The target was a bacterial four helix bundle protein.

Target sequence: MTKSKVYDLEERSFQFSKNVAIFCRKIPKNSANFIYVKQLLRSSSSIGANYIEANEALSKKDFRMRVKIARKEAKETAYWLRLLIETNNDKINKKEADNLFGEAIELKKILSAMIVK

Starting minibinder sequence: MFNIYLLILLIAFAKRVKRLMKYANPKQKKRLRDLLKRLKEAIKKLEDNEDDDDEEAFKKRMKIYREIRKQVREIRKEIKKQRQ

Folding the sequences together gives this model.
Amino acid sequence: MTKSKVYDLEERSFQFSKNVAIFCRKIPKNSANFIYVKQLLRSSSSIGANYIEANEALSKKDFRMRVKIARKEAKETAYWLRLLIETNNDKINKKEADNLFGEAIELKKILSAMIVK
Amino acid sequence: MFNIYLLILLIAFAKRVKRLMKYANPKQKKRLRDLLKRLKEAIKKLEDNEDDDDEEAFKKRMKIYREIRKQVREIRKEIKKQRQ
Repeated sequence: MTKSKVYDLEERSFQFSKNVAIFCRKIPKNSANFIYVKQLLRSSSSIGANYIEANEALSKKDFRMRVKIARKEAKETAYWLRLLIETNNDKINKKEADNLFGEAIELKKILSAMIVK
Repeated sequence: MFNIYLLILLIAFAKRVKRLMKYANPKQKKRLRDLLKRLKEAIKKLEDNEDDDDEEAFKKRMKIYREIRKQVREIRKEIKKQRQ
């Protein structure tokens, strides 16, 4: 396993977004899940997109602003995943959902560390 | 997923290009305006094709984004040099 690709936050956040999208394709289609999936796809994609733009920041303040947005999106992603887990029990892959939830929390922690320094 | 990811990325990047224009001289502004036009055209195509799961199309669009980003980075370096 090549650890350099796993530690590249741009690549890690992209892979997270891809994995969320694959998971979302398997979610039962009903009116509540339609909303949750739409929000989850938006928020999970926003983590990486805002982090990529943070690396193009014009100032430290601009960088922190973008990272804070990415962190907010990571927190929101965890929220939508929890809603899907708690409202779809036996109808979704719980192990996959829990893994994605954990990754959202890890991304949030990483982004939080960037704001402090 | 691919179109949502790209859409968010390109919109955020377009806003960055517009902000950079505030520091640019007329020649640099024209270059940034041309790049912004390309970004806006790419955004519109993504909005018109919202559920595209074509990974090959995604790779091509990411390459275009990276090419535009490289040109913006060069202009940013020029602006930073001029402000020293």

All structures and changes in binding described here were predicted by a computational model, not measured.

The first round changed the binder's Phe13 to Lys, and the predicted association was strongly favored over that of the starting design. On the binder's first helix, Phe13 had rested against the target's Glu53, whereas lysine formed a salt bridge with it. Giving that carboxylate a charged partner probably explained the gain, although neighboring contacts also shifted. This variant became the incumbent.

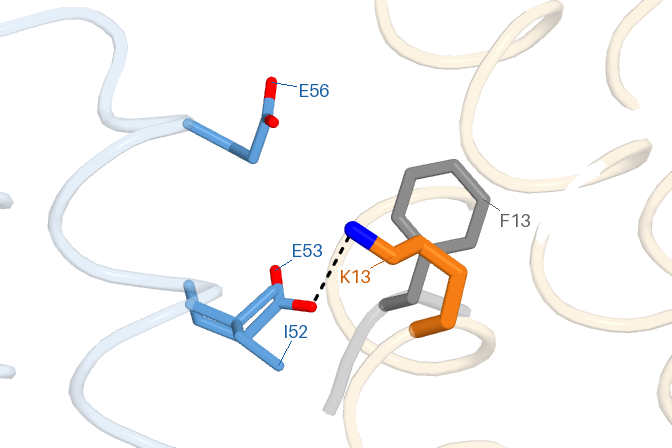
Phe13 to Lys near the target's Ile52, Glu53 and Glu56, with the old side chain gray, the new one orange and target residues blue. These views use one predicted model apiece and draw its polar contacts as dashes; a bond that most other predictions lack is treated as absent in the text.

In the second round, Ile8 to Tyr and Arg16 to Ile made predicted binding much weaker. Ile8 had lain against the target's Arg42 and Ser45, while Arg16 had paired with its Glu53 and Asp62. The variant could not be placed reliably, so excess bulk at position 8 and lost polarity at 16 both remained possible causes.

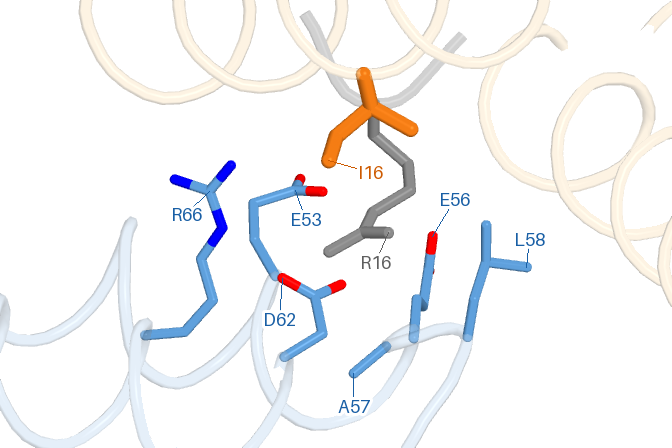
Arg16 to Ile, with the target's Glu53, Glu56, Asp62 and Arg66.

The third round combined Phe2 to Met with Ile8 to Val, which probably boosted affinity, according to the model. Met2 touched the target's Ser17 and Lys18, where the ring had touched Lys18 and Ala21. Val8 kept isoleucine's contacts and added the target's Ser46, suggesting that a smaller side chain sat well against these serines. Neither edit could be credited alone, and both were carried forward.

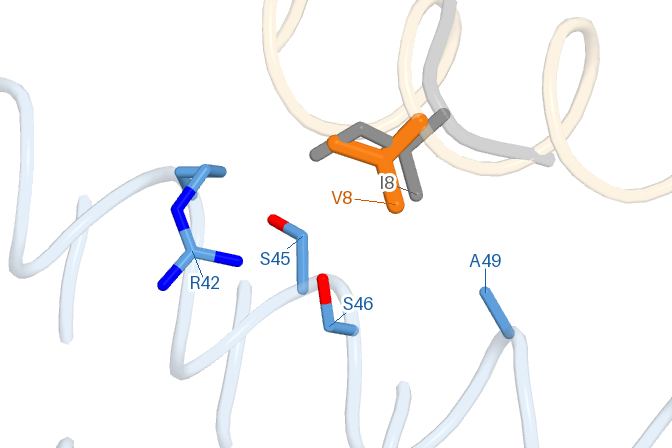
Ile8 to Val, with the target's Arg42, Ser45, Ser46 and Ala49.

The fourth round brought Val8 to Leu, Leu9 to Lys, Tyr23 to Phe and Tyr65 to Met, which appeared to impair modelled binding severely. No dependable complex emerged. Leu9 had covered the target's Ala49, so placing a charge there, beside an enlarged residue 8, may have spoiled a close fit. Tyr23 had met the target's Leu58, and Tyr65 had only grazed its Ile52.

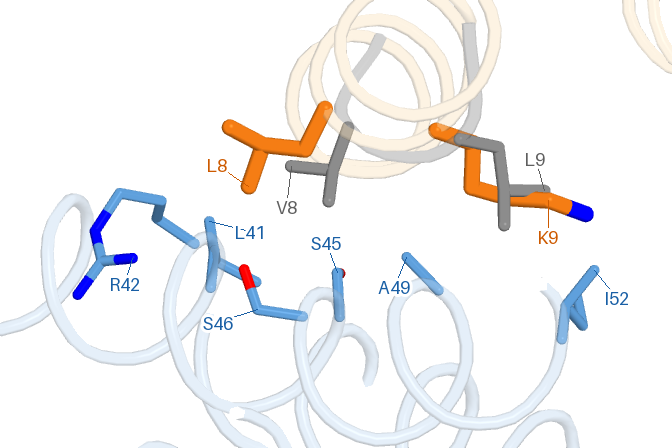
Val8 to Leu and Leu9 to Lys, laid onto the earlier design's pose, near the target's Arg42, Ser45, Ala49 and Ile52.

In the fifth round, Met2 to Gln, Lys13 to His, Arg19 to Gln and Tyr23 to Val rendered the binder far less potent in the prediction. Its position on the target became uncertain. The edits removed the positive charges facing the target's Glu53 and Asp62 and altered packing at both ends of the first helix, leaving the cause unresolved.

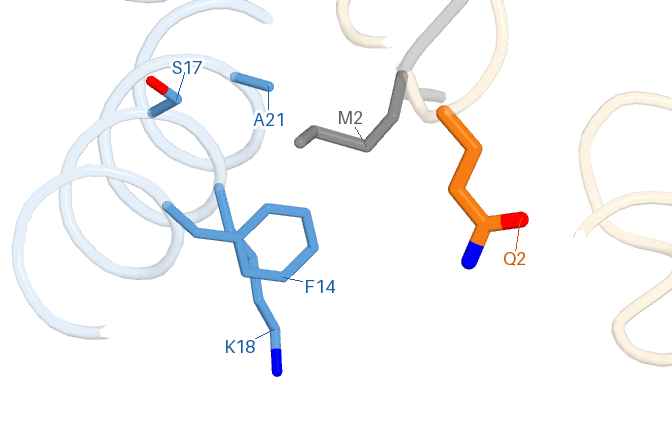
Met2 to Gln, with the target's Phe14, Ser17, Lys18 and Ala21.

The sixth round's variant, carrying Lys15 to Gln, Arg16 to Thr, Leu20 to Phe and Arg73 to Ile, was predicted to bind more strongly than the incumbent. Arg16 had bridged to the target's Glu53 and Asp62 but lay close to its like-charged Arg66. Thr16 hydrogen-bonded to Glu53, while Gln15, replacing an unengaged lysine, bonded to Arg66, as did the backbone of the binder's Ala12. Phe20 kept contact with the target's Leu58, and Ile73, on the third helix, still touched its Glu56 without the former salt bridge. Less positive charge near Arg66 plausibly helped, though no edit was isolated. All four entered the incumbent.

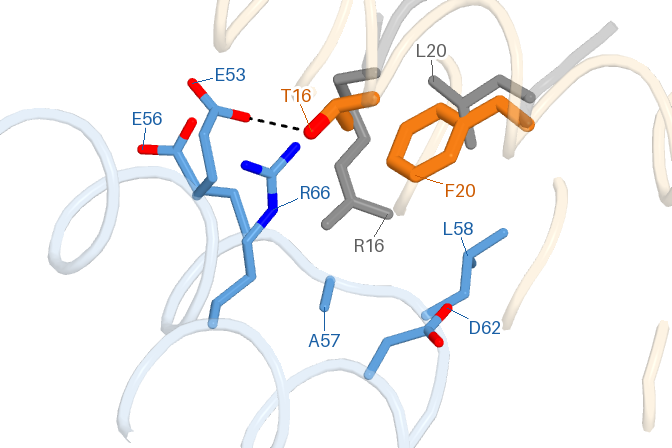
Arg16 to Thr and Leu20 to Phe, with the target's Glu53, Leu58, Asp62 and Arg66.

With Met1 to Gly and Arg19 to Glu in the seventh round, predicted association was on par with the incumbent's, and neither edit was kept. Glycine gave up packing against the target's Arg25 and Leu41, and Glu19 replaced a salt bridge to its Asp62 with a like-charge approach. Both contacts therefore seemed dispensable.

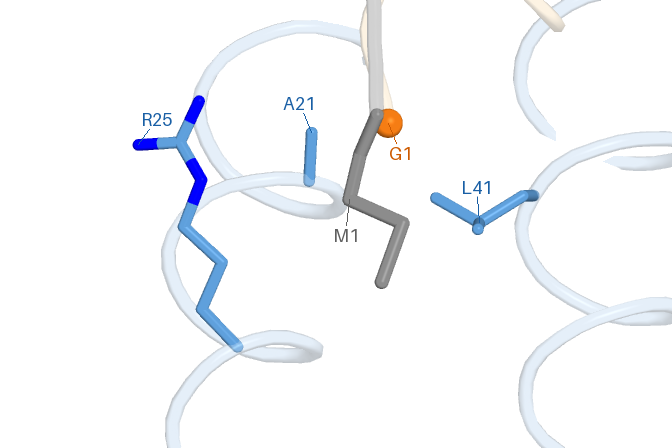
Met1 to Gly, with the target's Ala21, Arg25 and Leu41.

In the eighth round, Val8 to Pro made computed binding weaker. Proline still met the target's Ser45 and Ser46 but no longer its Arg42, and the binder's Met2 and Tyr5 also lost some packing. Lacking a backbone amide hydrogen, proline may have distorted this part of the helix.

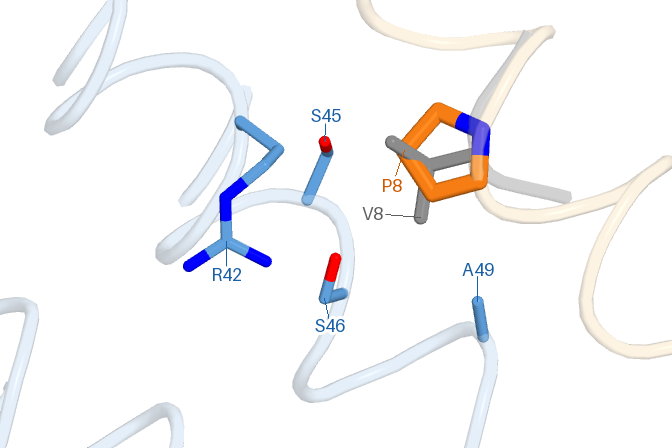
Val8 to Pro, with the target's Arg42, Ser45, Ser46 and Ala49.

The ninth round introduced Lys13 to Gln, Phe20 to His, Glu50 to Gln and Asp53 to Thr, which the model suggested lowered affinity. Lys13 had by now bridged to the target's Glu53 and Glu56, whereas glutamine scarcely reached Glu53. The binder's loop residues 50 and 53 lost their salt bridges to the target's Lys38 and Arg25. His20 stayed on the target's Leu58 and bonded to the backbone of Glu56, apparently too little to offset the lost charge pairs.

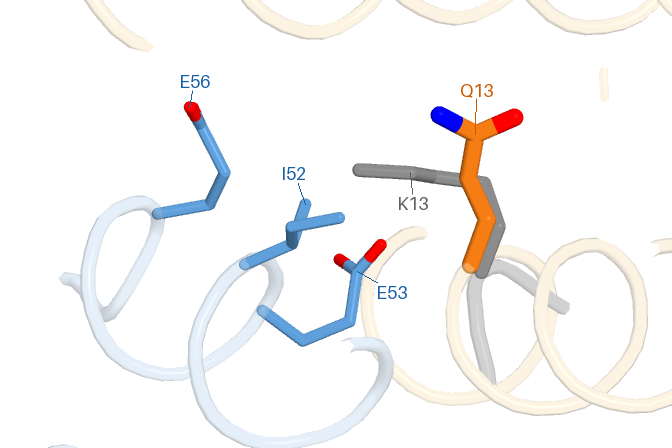
Lys13 to Gln, with the target's Ile52, Glu53 and Glu56.

Gln28 to Glu, in the tenth round, appeared to have no effect on predicted binding and was not retained. Neither side chain at this second-helix position made lasting contact with the target.

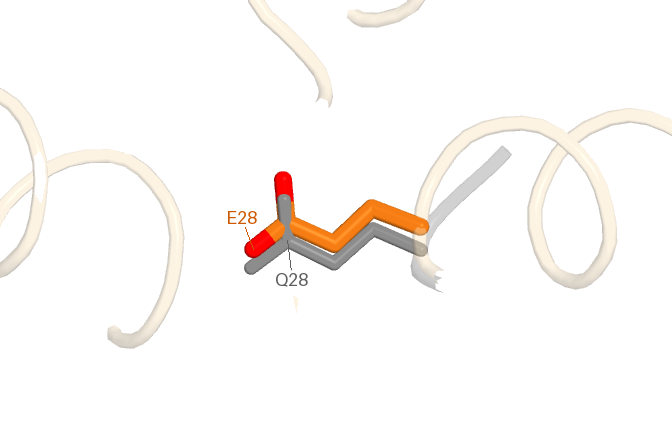
Gln28 to Glu, with no target residue close enough to be drawn.

In the eleventh round, Arg19 to Lys and Asp53 to Ser left predicted potency about the same, and the incumbent stayed. Lysine preserved the salt bridge to the target's Asp62. Serine abandoned the one to its Arg25, suggesting that this loop contact contributed little.

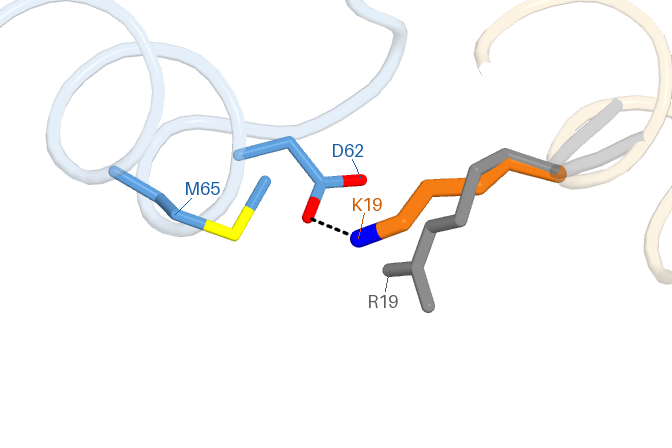
Arg19 to Lys, with the target's Asp62 and Met65.

The twelfth round's variant, with Ala12 to Thr, Arg19 to Glu, Glu50 to Ile and Ile73 to Arg, seemed in the model to bind about as strongly as the incumbent. Thr12 lay against the target's Ala49 instead of Glu53 and lost the backbone bond to Arg66. Salt bridges to the target's Asp62 and Lys38 vanished, while Arg73 regained one to Glu56. These changes were either minor or offsetting, and none was kept.

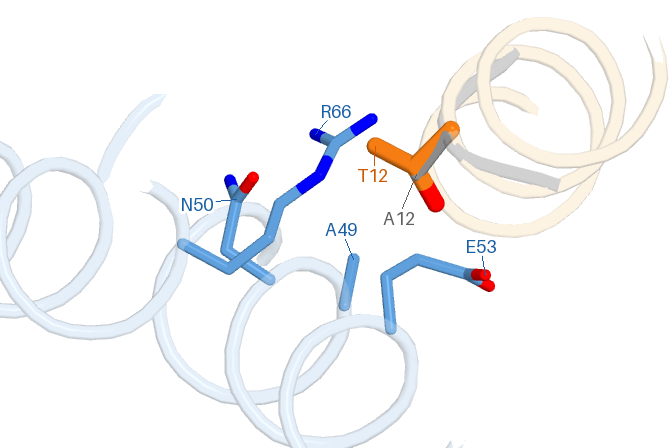
Ala12 to Thr, with the target's Ala49, Asn50, Glu53 and Arg66.

For the binder carrying Tyr5 to Thr, Ala12 to Glu, Gln15 to Asp and Tyr23 to Asn in the thirteenth round, computed association matched that of the incumbent, which remained. Both new acids formed salt bridges with the target's Arg66, and Asn23 still touched its Leu58. Thr5 hydrogen-bonded to the target's Ser45 but lost tyrosine's packing on Phe14 and Ser17, which may have cancelled any electrostatic gain.

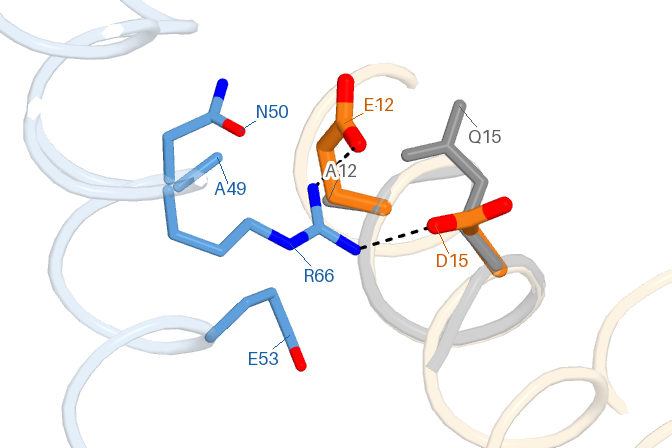
Ala12 to Glu and Gln15 to Asp, with the target's Ala49, Glu53 and Arg66.

In the fourteenth round, Tyr23 to Phe and Arg69 to Glu weakened predicted binding. Phe23 kept contact with the target's Leu58. Arg69, on the third helix, had bridged to the target's Glu10 and Glu56, whereas Glu69 put a like charge beside Glu56. That reversal was the likelier cause, although it was not tested alone.

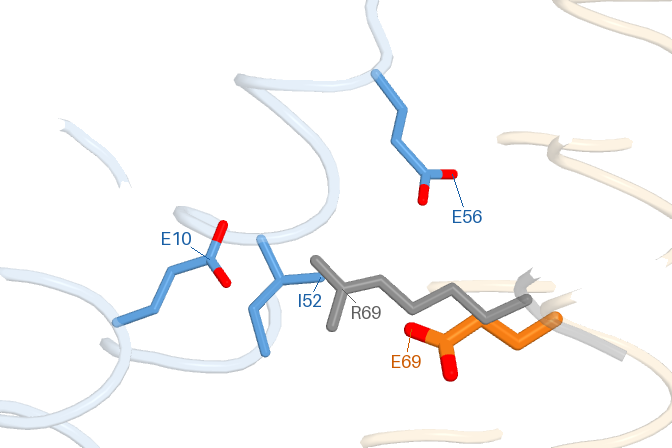
Arg69 to Glu, with the target's Glu10, Ile52 and Glu56.

The fifteenth round tried Ala12 to Thr by itself, which probably did not alter modelled affinity and was not adopted. Threonine again traded the contacts with the target's Glu53 and Arg66 for packing on Ala49, implying that the site accepted some extra bulk without rewarding it.

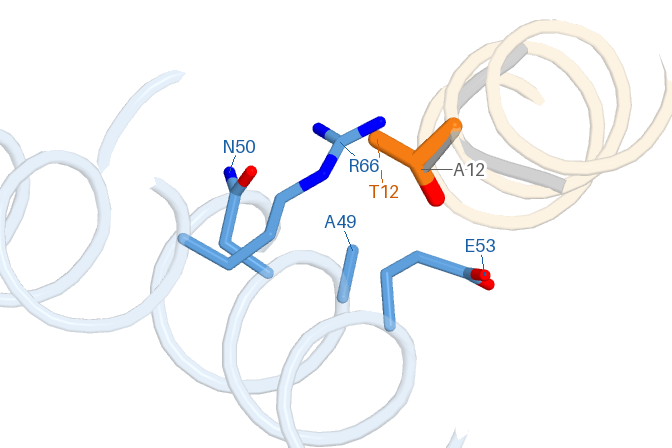
Ala12 to Thr, with the target's Ala49, Asn50, Glu53 and Arg66.

In the sixteenth round, Met1 to Gly with Ala12 to Thr appeared to leave predicted binding unchanged, so the incumbent stood. Gly1 had no stable contact, and Thr12 touched the target's Ala49 and Glu53. The terminal methionine's packing again looked expendable.

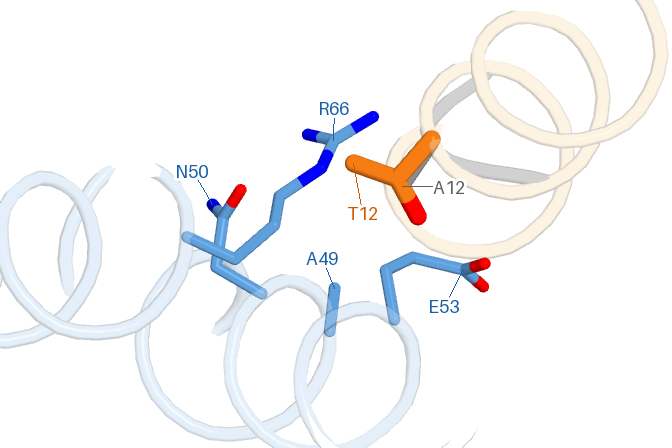
Ala12 to Thr beside the target's Ala49, Asn50, Glu53 and Arg66.

In the seventeenth round, Lys13 to Arg and Thr16 to Ile rendered the binder much less potent in the model. Arg13 kept the salt bridge to the target's Glu56 but not to Glu53, and Ile16 touched Glu53 without hydrogen-bonding to it. The bonds from the binder's Ala12 and Gln15 to the target's Arg66 also disappeared. Leaving Glu53 against a hydrocarbon and stripped of its polar partners was a plausible cause.

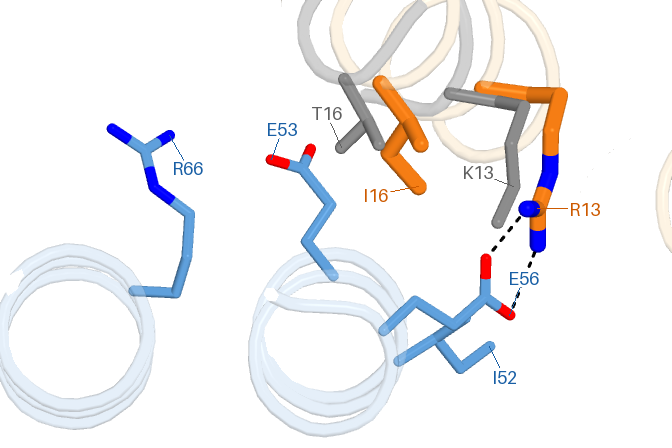
Lys13 to Arg and Thr16 to Ile, with the target's Ile52, Glu53, Glu56 and Arg66.

The best design overall was the incumbent from the sixth round, predicted to bind far better than the start through a confidently modelled interface. It carried Phe2 to Met, Ile8 to Val, Phe13 to Lys, Lys15 to Gln, Arg16 to Thr, Leu20 to Phe and Arg73 to Ile.

Final sequence: MMNIYLLVLLIAKAQTVKRFMKYANPKQKKRLRDLLKRLKEAIKKLEDNEDDDDEEAFKKRMKIYREIRKQVIEIRKEIKKQRQ

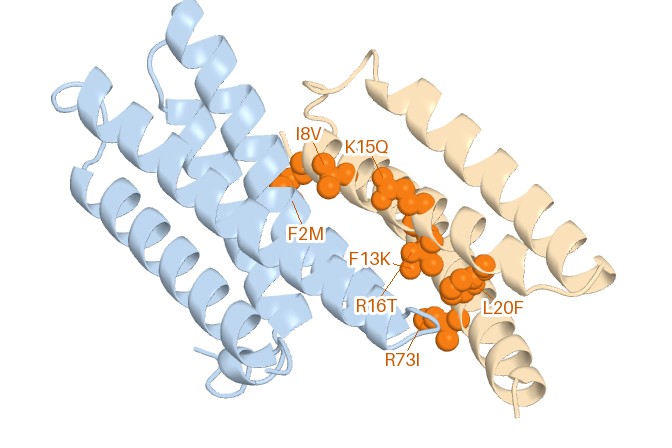
The final complex, with the target pale blue, the binder pale orange and side chains that differ from the start as orange spheres.

The predictions favored, above all, polar partners for the target's acidic patch at Glu53 and Glu56. Lysine at binder position 13 was the only gain traced to a single edit, and it was accompanied by threonine at 16 and arginine at 69. Near the target's Arg66, they favored a neutral hydrogen-bonding residue at 15 and tolerated acids at 12 and 15. Packing in the best design came from Met2 and Tyr5 against the target's Phe14, a compact Val8 against its Ser45 and Ser46, Leu9 against its Ala49, and Phe20 and Tyr23 against its Leu58. Binder positions 1, 19, 28, 50 and 53 appeared permissive. The predictions disfavored proline at 8 and, on evidence from combined edits only, replacing Lys13, leucine or tyrosine at 8, lysine at 9, isoleucine at 16 and an acid at 69.